# Tuning an antibody Fv against a PIN domain nuclease

The antibody covered a patch of a Lentisphaerota PIN domain nuclease made up of a charged helix, the acidic loop after it, and a largely hydrophobic stretch where another helix runs into a strand.

Target sequence: MIILDTDICIELLRGNKQIIKKRSETEEPIGISFITVGELYYGAAKSVKPEYNTMLVEKFLLTALIFGSSCDSMKRFGQMKAELEKEGLRLADADLLVASIVQSASGTLVTGNTKHFSRIKALPVVNWLR

Starting Fv: VH: EVQLVESGGGLVQPGGSLRLSCATSGYDFDVYSTHWVRQAPGKGLEWVASIRRTDDKTNYNQRFKGRFTISLDKSKRTAYLQMNSLRAEDTAVYYCASDNWIPFAYWGQGTLVTVSS VL: DIQMTQSPSSLSASVGDRVTITCRASQSISYGGKNVLHWYQQKPGKAPKVLISYDNKLQSGVPSRFSGSGSGTDFTLTISSLQPEDFATYYCQHNLSGLYTFGQGTKVEIK

This is the structural model for those sequences.
């Protein structure tokens, strides 16, 4: 399961040819977390063309699997947060929620922030931006 | 808006060949693969083949392996279905369709192929 | 190969009826906990159109009387109050690893 982070989704909607090519070469279903859904709608609402950009987001959302929370993903979130705090590391709760949802789905996170997520053990991460 | 127009259908004798065309127009950032889907008279839908526009990767229904070939001419925005060794059971309306991560999000009107003596 | 079996093959119903069409996969079609199953409507003499993607995601412009639900092998398309324009043939469809399979179709006719 390939799950896209918000930065990748934004580049897809902007028509980034490298990201479009990577998406088209992926035969697996593509997913996004509910966190990314919220962030995409926020970006549309604050944009100079909020009605237009909301329609683009809604069209995109029809093409992807949307992952919500579950008891398993929230258990992973709690464990992940506690482990990082023991190591003196801190990630925003939104990033931990994305990571825990990806891990619960046995997925791979696609993000431009690979160093950011590399702090999380047992989370496959790839970067389509470079 | 994405639009698909099939052409090249008609009457052909058993053992003959025919090439179908699917011309596409309109831009959509999600349109990456072109498919052929057929429907025999009074029957259901049957997927035939697909071609991915970025790298020309093809997939075929095993039922048609060796007889049908899908190809793409990107300069003309046209996909083709080359059908060889045609049989009576290949009589169908042939649709082209495109996906946008949802299979068969866009469809053409279909072109009729009749295989008969 | 995953086979898709629809039931019933045809049905007769009146305007206003609740209509239920089922689709059974020969093995689980869940991927990452999500069902990779789509529903299409085809009116006589017309090309199909997509109604529902990924089990239950209603497509743009499709009336809210249409809904999808299901689990690993058993899926249902429901029309809560049948309208005259809903008399058509309905197909389920699954795809995995670049291969595509349709159910045999369910024809919904006026009673």
């Amino acid at each position: 399961m390939i799950i896209l982070d918000t930065d990748i989704c934004i580049e897809l909607l902007r028509g980034n040819k490298q990201i479009i090519k990577k998406r088209s070469e992926t035969e697996e279903p593509i997913g996004i977390s509910f966190i990314t859904v919220g962030e995409l709608y926020y970006g549309a609402a604050k944009s100079v063309k909020p009605e237009y950009n909301t329609m683009l987001v809604e069209k995109f959302l029809l093409t992807a699997l949307i992952f919500g929370s579950s008891c398993d993903s929230m258990k992973r979130f709690g464990q992940m947060k506690a482990e990082l705090e023991k190591e003196g590391l801190r990630l925003a709760d939104a990033d931990l929620l994305v990571a825990s949802i990806v891990q619960s789905a046995s997925g791979t996170l696609v993000t431009g922030n690979t160093k950011h997520f590399s702090r999380i053990k047992a989370l496959p991460v790839v970067n389509w931006l470079r | 808006e994405v639009q698909l127009v099939e052409s090249g259908g008609g009457l052909v004798q058993p053992g003959g060949s025919l090439r179908l065309s699917c011309a596409t127009s309109g831009y959509d950032f999600d349109v990456y693969s072109t498919h052929w889907v057929r429907q025999a008279p009074g029957k259901g839908l049957e997927w035939v083949a697909s071609i991915r526009r970025t790298d020309d990767k093809t997939n075929y229904n095993q039922r048609f392996k060796g007889r049908f070939t899908i190809s793409l001419d990107k300069s003309k925005r046209t996909a083709y279905l080359q059908m060889n060794s045609l049989r009576a059971e290949d009589t169908a309306v042939y649709y082209c369709a495109s996906d946008n991560w949802i299979p068969f999000a866009y469809w053409g009107q279909g072109t009729l192929v009749t295989v008969s003596s | 190969d995953i086979q898709m079996t629809q039931s019933p093959s045809s049905l007769s119903a009146s305007v206003g009826d609740r209509v239920t069409i089922t689709c059974r996969a020969s093995q689980s079609i869940s991927y990452g906990g999500k069902n990779v199953l789509h529903w299409y409507q085809q009116k006589p003499g017309k090309a199909p159109k997509v109604l529902i993607s990924y089990d239950n995601k209603l497509q743009s412009g499709v009336p809210s009387r249409f809904s999808g639900s299901g689990s690993g092998t058993d899926f249902t398309l429901t029309i809560s109050s049948l309208q005259p324009e809903d008399f058509a043939t309905y197909y389920c469809q699954h795809n995995l690893s670049g291969l595509y399979t349709f159910g045999q179709g369910t024809k919904v006719e006026i009673k």

All structures and outcomes here were computed, with changes in binding inferred from how a predictive model rated each interface. H: and L: mark the antibody's heavy and light chains, target residues have no prefix, and numbering runs sequentially along each chain.

## The helix around S24

The first mutation, H:Y32G, replaced a CDR-H1 tyrosine that lay against I20 and S24. It was predicted to be helpful. The glycine only grazed S24, but H:W101 gave up L12 and settled against I20 and S24, so removing the ring probably made room for the tryptophan. This mutant became the best design so far.

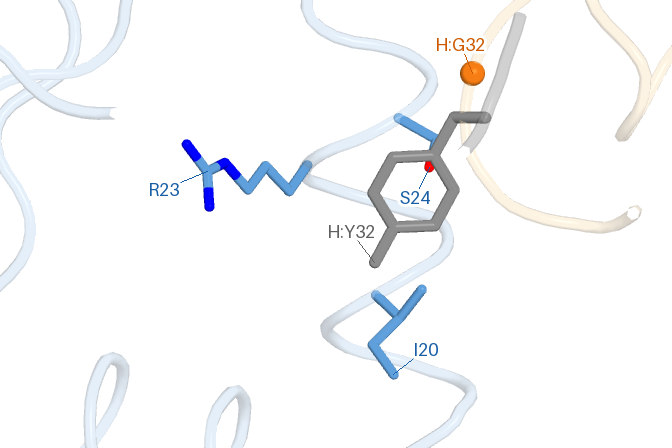
H:Y32G beside I20, R23 and S24, with the old side chain gray, the new one orange and target residues blue. These views use one predicted model apiece and draw its polar contacts as dashes; the description keeps to bonds found in a majority of the models.

Nearby, H:D30L changed an aspartate that only brushed S24. The prediction was that this would be very harmful. Although the leucine's backbone hydrogen-bonded to S24, H:W101 left S24 and regained L12. Losing an acid beside this lysine-rich helix may also have mattered.

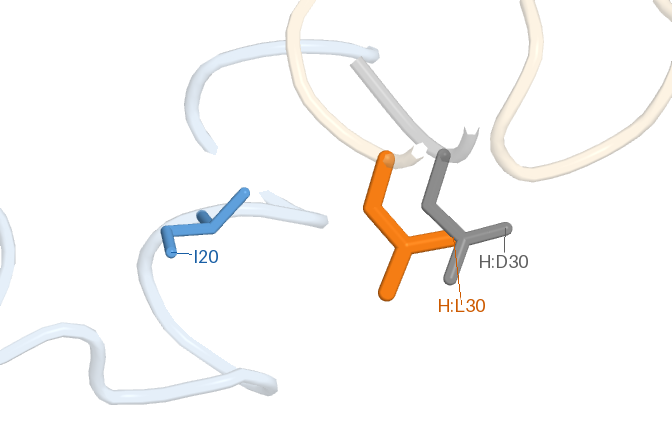
H:D30L with target residue I20.

## The acidic loop and the L62 edge

In CDR-L3, L:S97D replaced a serine at the fringe of E27. It too was predicted to be very harmful. The mutant could not be placed reliably on the target, though repulsion from E27 and E28 is a plausible cause.

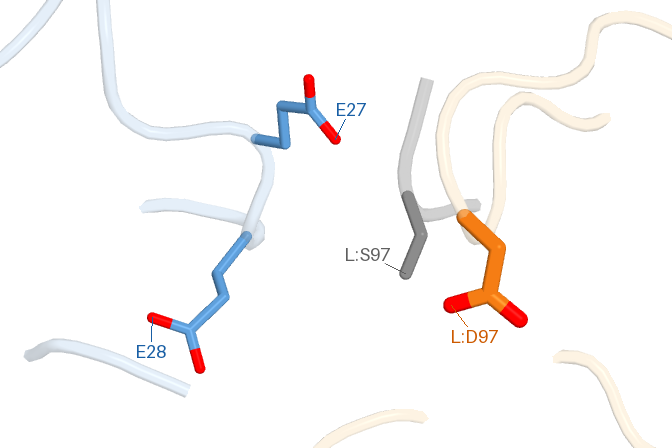
L:S97D with E27 and E28.

H:T54S removed a methyl group from a CDR-H2 threonine resting on K21. This came out as harmless in the prediction, with no real gain, and was not kept. The serine just reached E25, and H:R52 lost a salt bridge to E27 while H:V31 picked up I20, changes that may have offset each other.

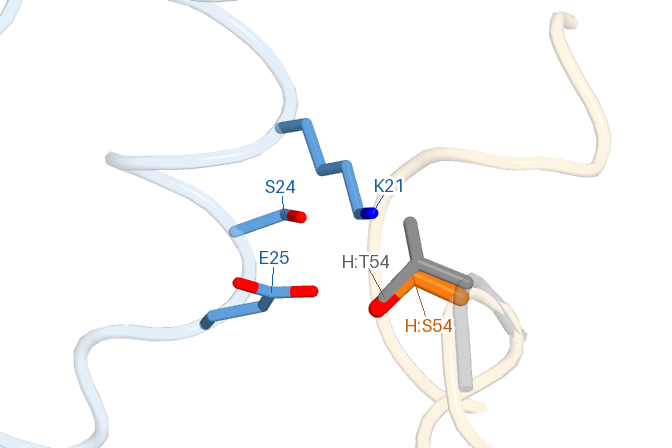
H:T54S with K21, S24 and E25.

L:S53R put arginine in place of a framework serine in light contact with L62. The swap was predicted to be very harmful. Arginine packed on L62 and hydrogen-bonded to its backbone, but L:K57 lost L62 and its bond to the L61 backbone, and L:V36 lost P29. The larger side chain apparently displaced its neighbors.

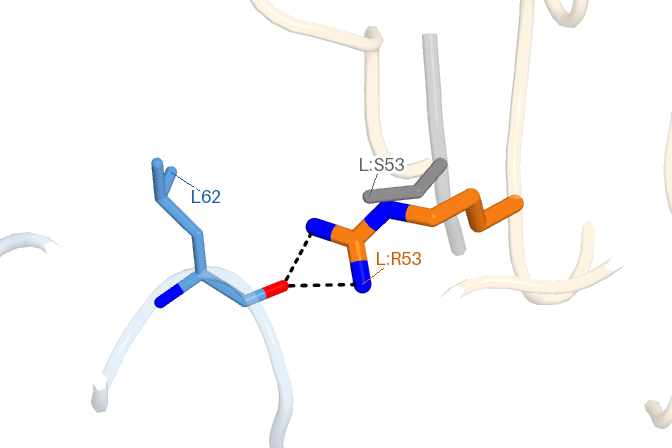
L:S53R with L62.

H:R52Y replaced an arginine that lay along E25, hydrogen-bonded to its backbone and formed a salt bridge with E27. The model rated this very harmful. No dependable binding arrangement emerged, but tyrosine cannot supply the positive charge that presumably suited these glutamates.

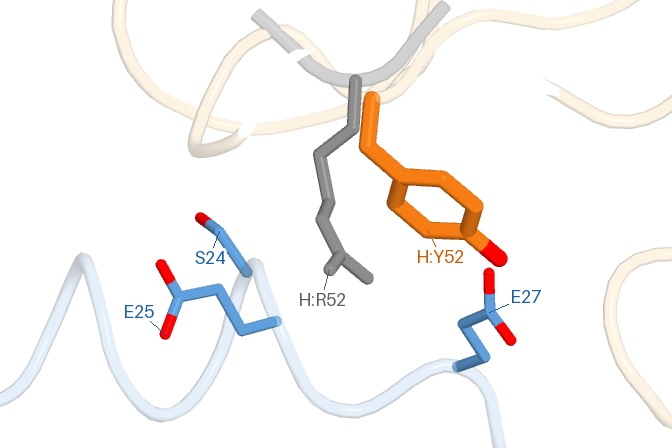
H:R52Y, overlaid on the earlier design's pose, with S24, E25 and E27.

L:G98K added a lysine where a CDR-L3 glycine had skimmed E27. It was predicted to be harmful. The lysine packed against E27 without forming a salt bridge, and the loop may have needed glycine's flexibility.

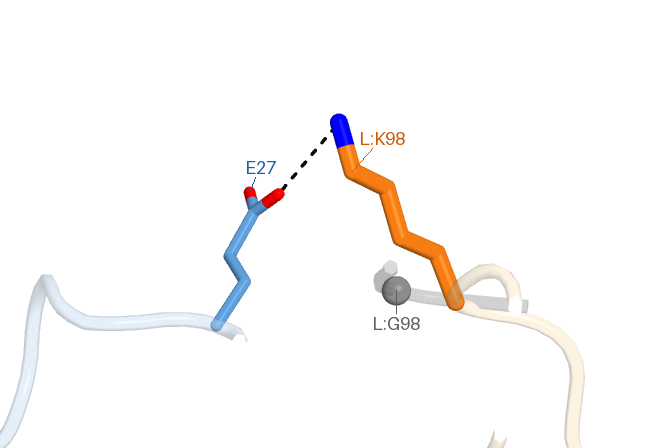
L:G98K with E27.

In CDR-L2, L:L58K changed a leucine that hardly reached L62. Here again the predicted effect was harmful. Lysine stayed just as peripheral, while L:V36 lost P29, suggesting an indirect effect that the local contacts did not explain.

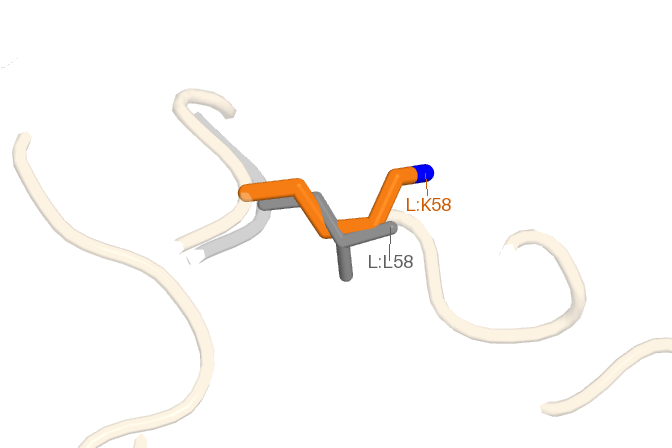
L:L58K, with no target residue near enough to be drawn.

## The helical pocket and the adjoining strand

H:W101Y shrank the CDR-H3 tryptophan that sat against I20, R23, S24 and T63. The smaller ring was predicted to be harmful. Tyrosine kept R23 and T63 but lost I20 and S24, probably because it could not span the pocket as the indole had.

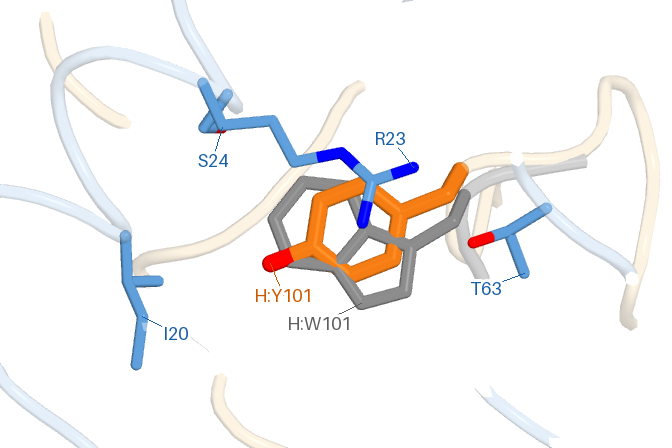
H:W101Y with I20, R23, S24 and T63.

L:K34Q replaced a CDR-L1 lysine that packed on L65 and F67 and hydrogen-bonded to the I66 backbone. This mutation was predicted to be helpful. Glutamine kept those contacts and added packing on I66. Elsewhere, L:Y54 gained contact with A64 and a hydrogen bond to the T63 backbone, and the H:G32 backbone bonded to S24. A neutral amide likely suited this hydrophobic strand better than a charge did. H:Y32G/L:K34Q became the best design so far.

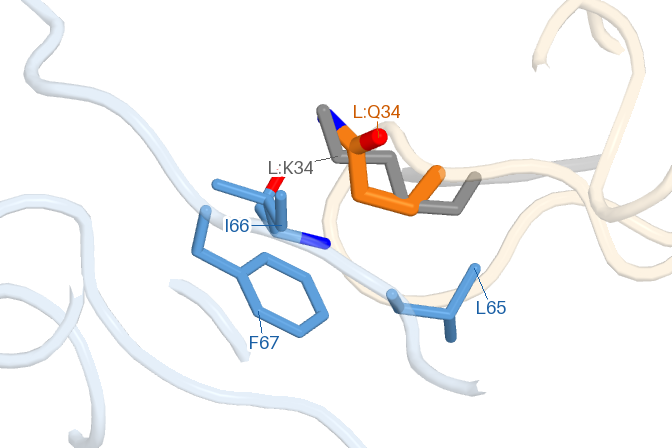
L:K34Q with L65, I66 and F67.

## The light-chain rim from L61 to F67

L:Q59Y placed an aromatic ring where glutamine had made only glancing contact with L62. The prediction marked it as harmful. Tyrosine did pack on L62, so the contacts offered no clear explanation.

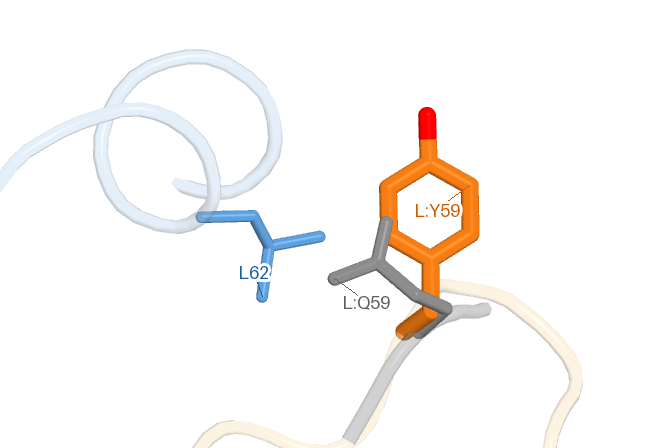
L:Q59Y with L62.

L:G32A added a methyl group to a CDR-L1 glycine just within reach of F67 and A105. It was predicted to be harmless but no improvement, so glycine stayed. Alanine packed against both residues, suggesting room for a methyl but little reward for it.

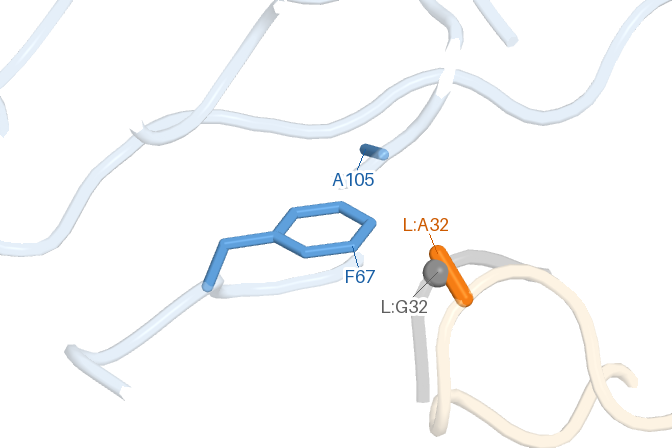
L:G32A with F67 and A105.

L:Y54Q replaced the CDR-L2 tyrosine that covered T63, A64 and L65 and hydrogen-bonded to the T63 backbone. Losing it was predicted to be harmful. Glutamine held only L65, and a bond from the H:D30 backbone to S24 also disappeared. The broad ring seemed necessary to cover the junction of helix and strand.

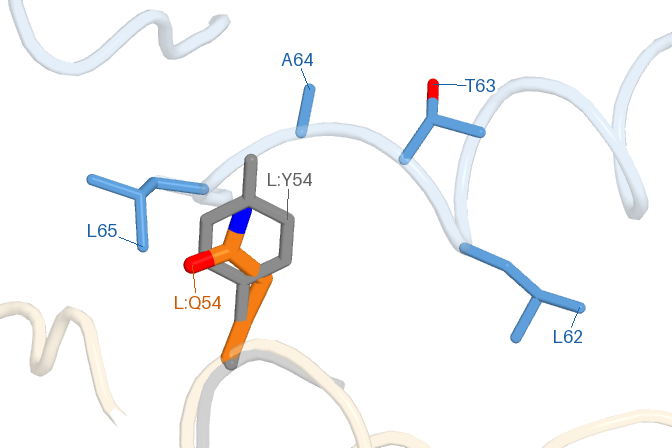
L:Y54Q with L62, T63, A64 and L65.

L:S53N revisited the framework serine, which by now hydrogen-bonded to the L62 backbone. The modelled result was harmful. Asparagine made no consistent target contact, L:Y54 lost its packing and hydrogen bond at T63, and L:Y31 lost P29. As with arginine, a larger residue seemed to unsettle the surrounding contacts.

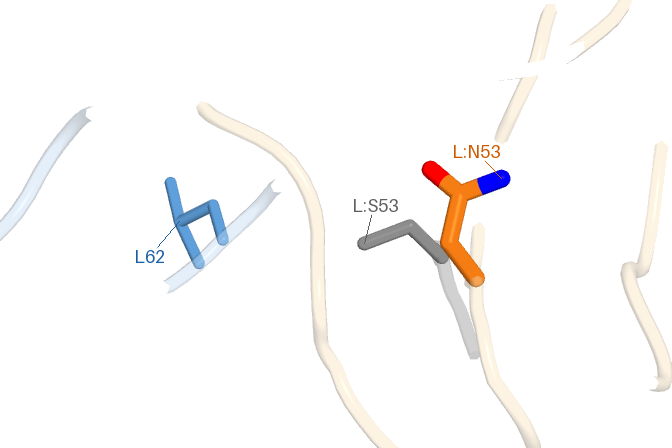
L:S53N with L62.

L:K57A trimmed a lysine that hydrogen-bonded to the backbones of L61 and A64 and packed on L62 and I66. The change was predicted to be harmless, though without benefit, and was not carried forward. Alanine merely grazed L62, and H:I102 lost T63. The lysine's bonds may have done little more than repay the cost of shedding its water.

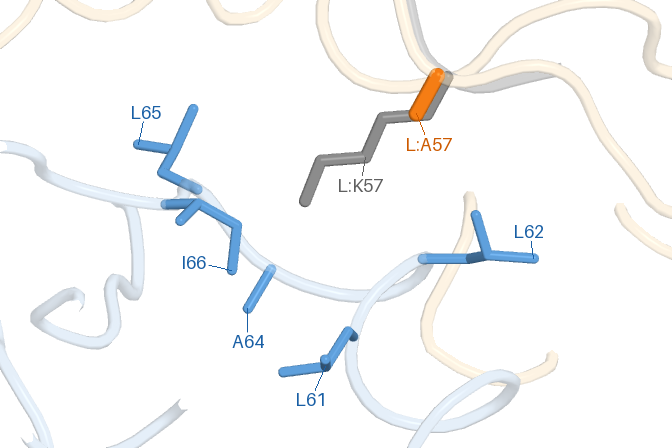
L:K57A with L61, L62, A64, L65 and I66.

## What this surface wanted

The best design overall was H:Y32G/L:K34Q, which had a confidently modelled interface and was predicted to bind far better than the starting Fv.

Final Fv: VH: EVQLVESGGGLVQPGGSLRLSCATSGYDFDVGSTHWVRQAPGKGLEWVASIRRTDDKTNYNQRFKGRFTISLDKSKRTAYLQMNSLRAEDTAVYYCASDNWIPFAYWGQGTLVTVSS VL: DIQMTQSPSSLSASVGDRVTITCRASQSISYGGQNVLHWYQQKPGKAPKVLISYDNKLQSGVPSRFSGSGSGTDFTLTISSLQPEDFATYYCQHNLSGLYTFGQGTKVEIK

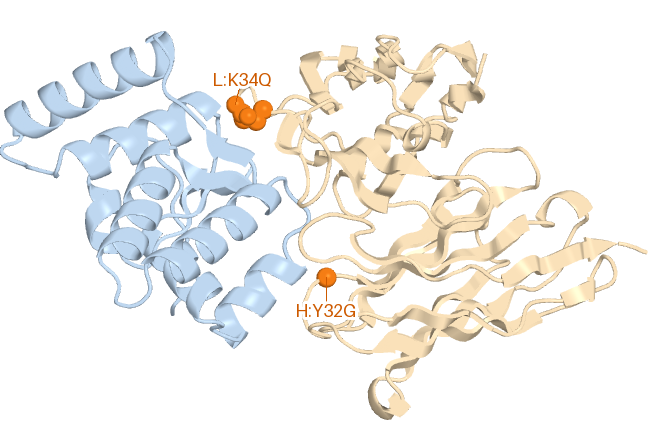
The final complex, with the target pale blue, the binder pale orange and the changed side chains as orange spheres.

At the charged helix, the predictions favored tryptophan at H:101, spanning I20, R23, S24 and T63, with glycine at H:32 apparently leaving it room. They also favored aspartate at H:30, which formed a salt bridge with K17 in the final model. Beside E25 and E27, they preferred arginine at H:52, with the small, uncharged L:S97 and L:G98 alongside.

From L62 to F67, they favored neutral side chains that hydrogen-bonded to the target's backbone: a small serine at L:53, an aromatic tyrosine at L:54 and glutamine at L:34. H:54, L:32 and L:57 tolerated the substitutions tried.

The predictions argued against adding an acid beside E27, putting lysine at L:58 or L:98, and adding bulk at L:53 or L:59. A new contact was not worth pursuing for its own sake, especially when it came at the expense of neighboring ones.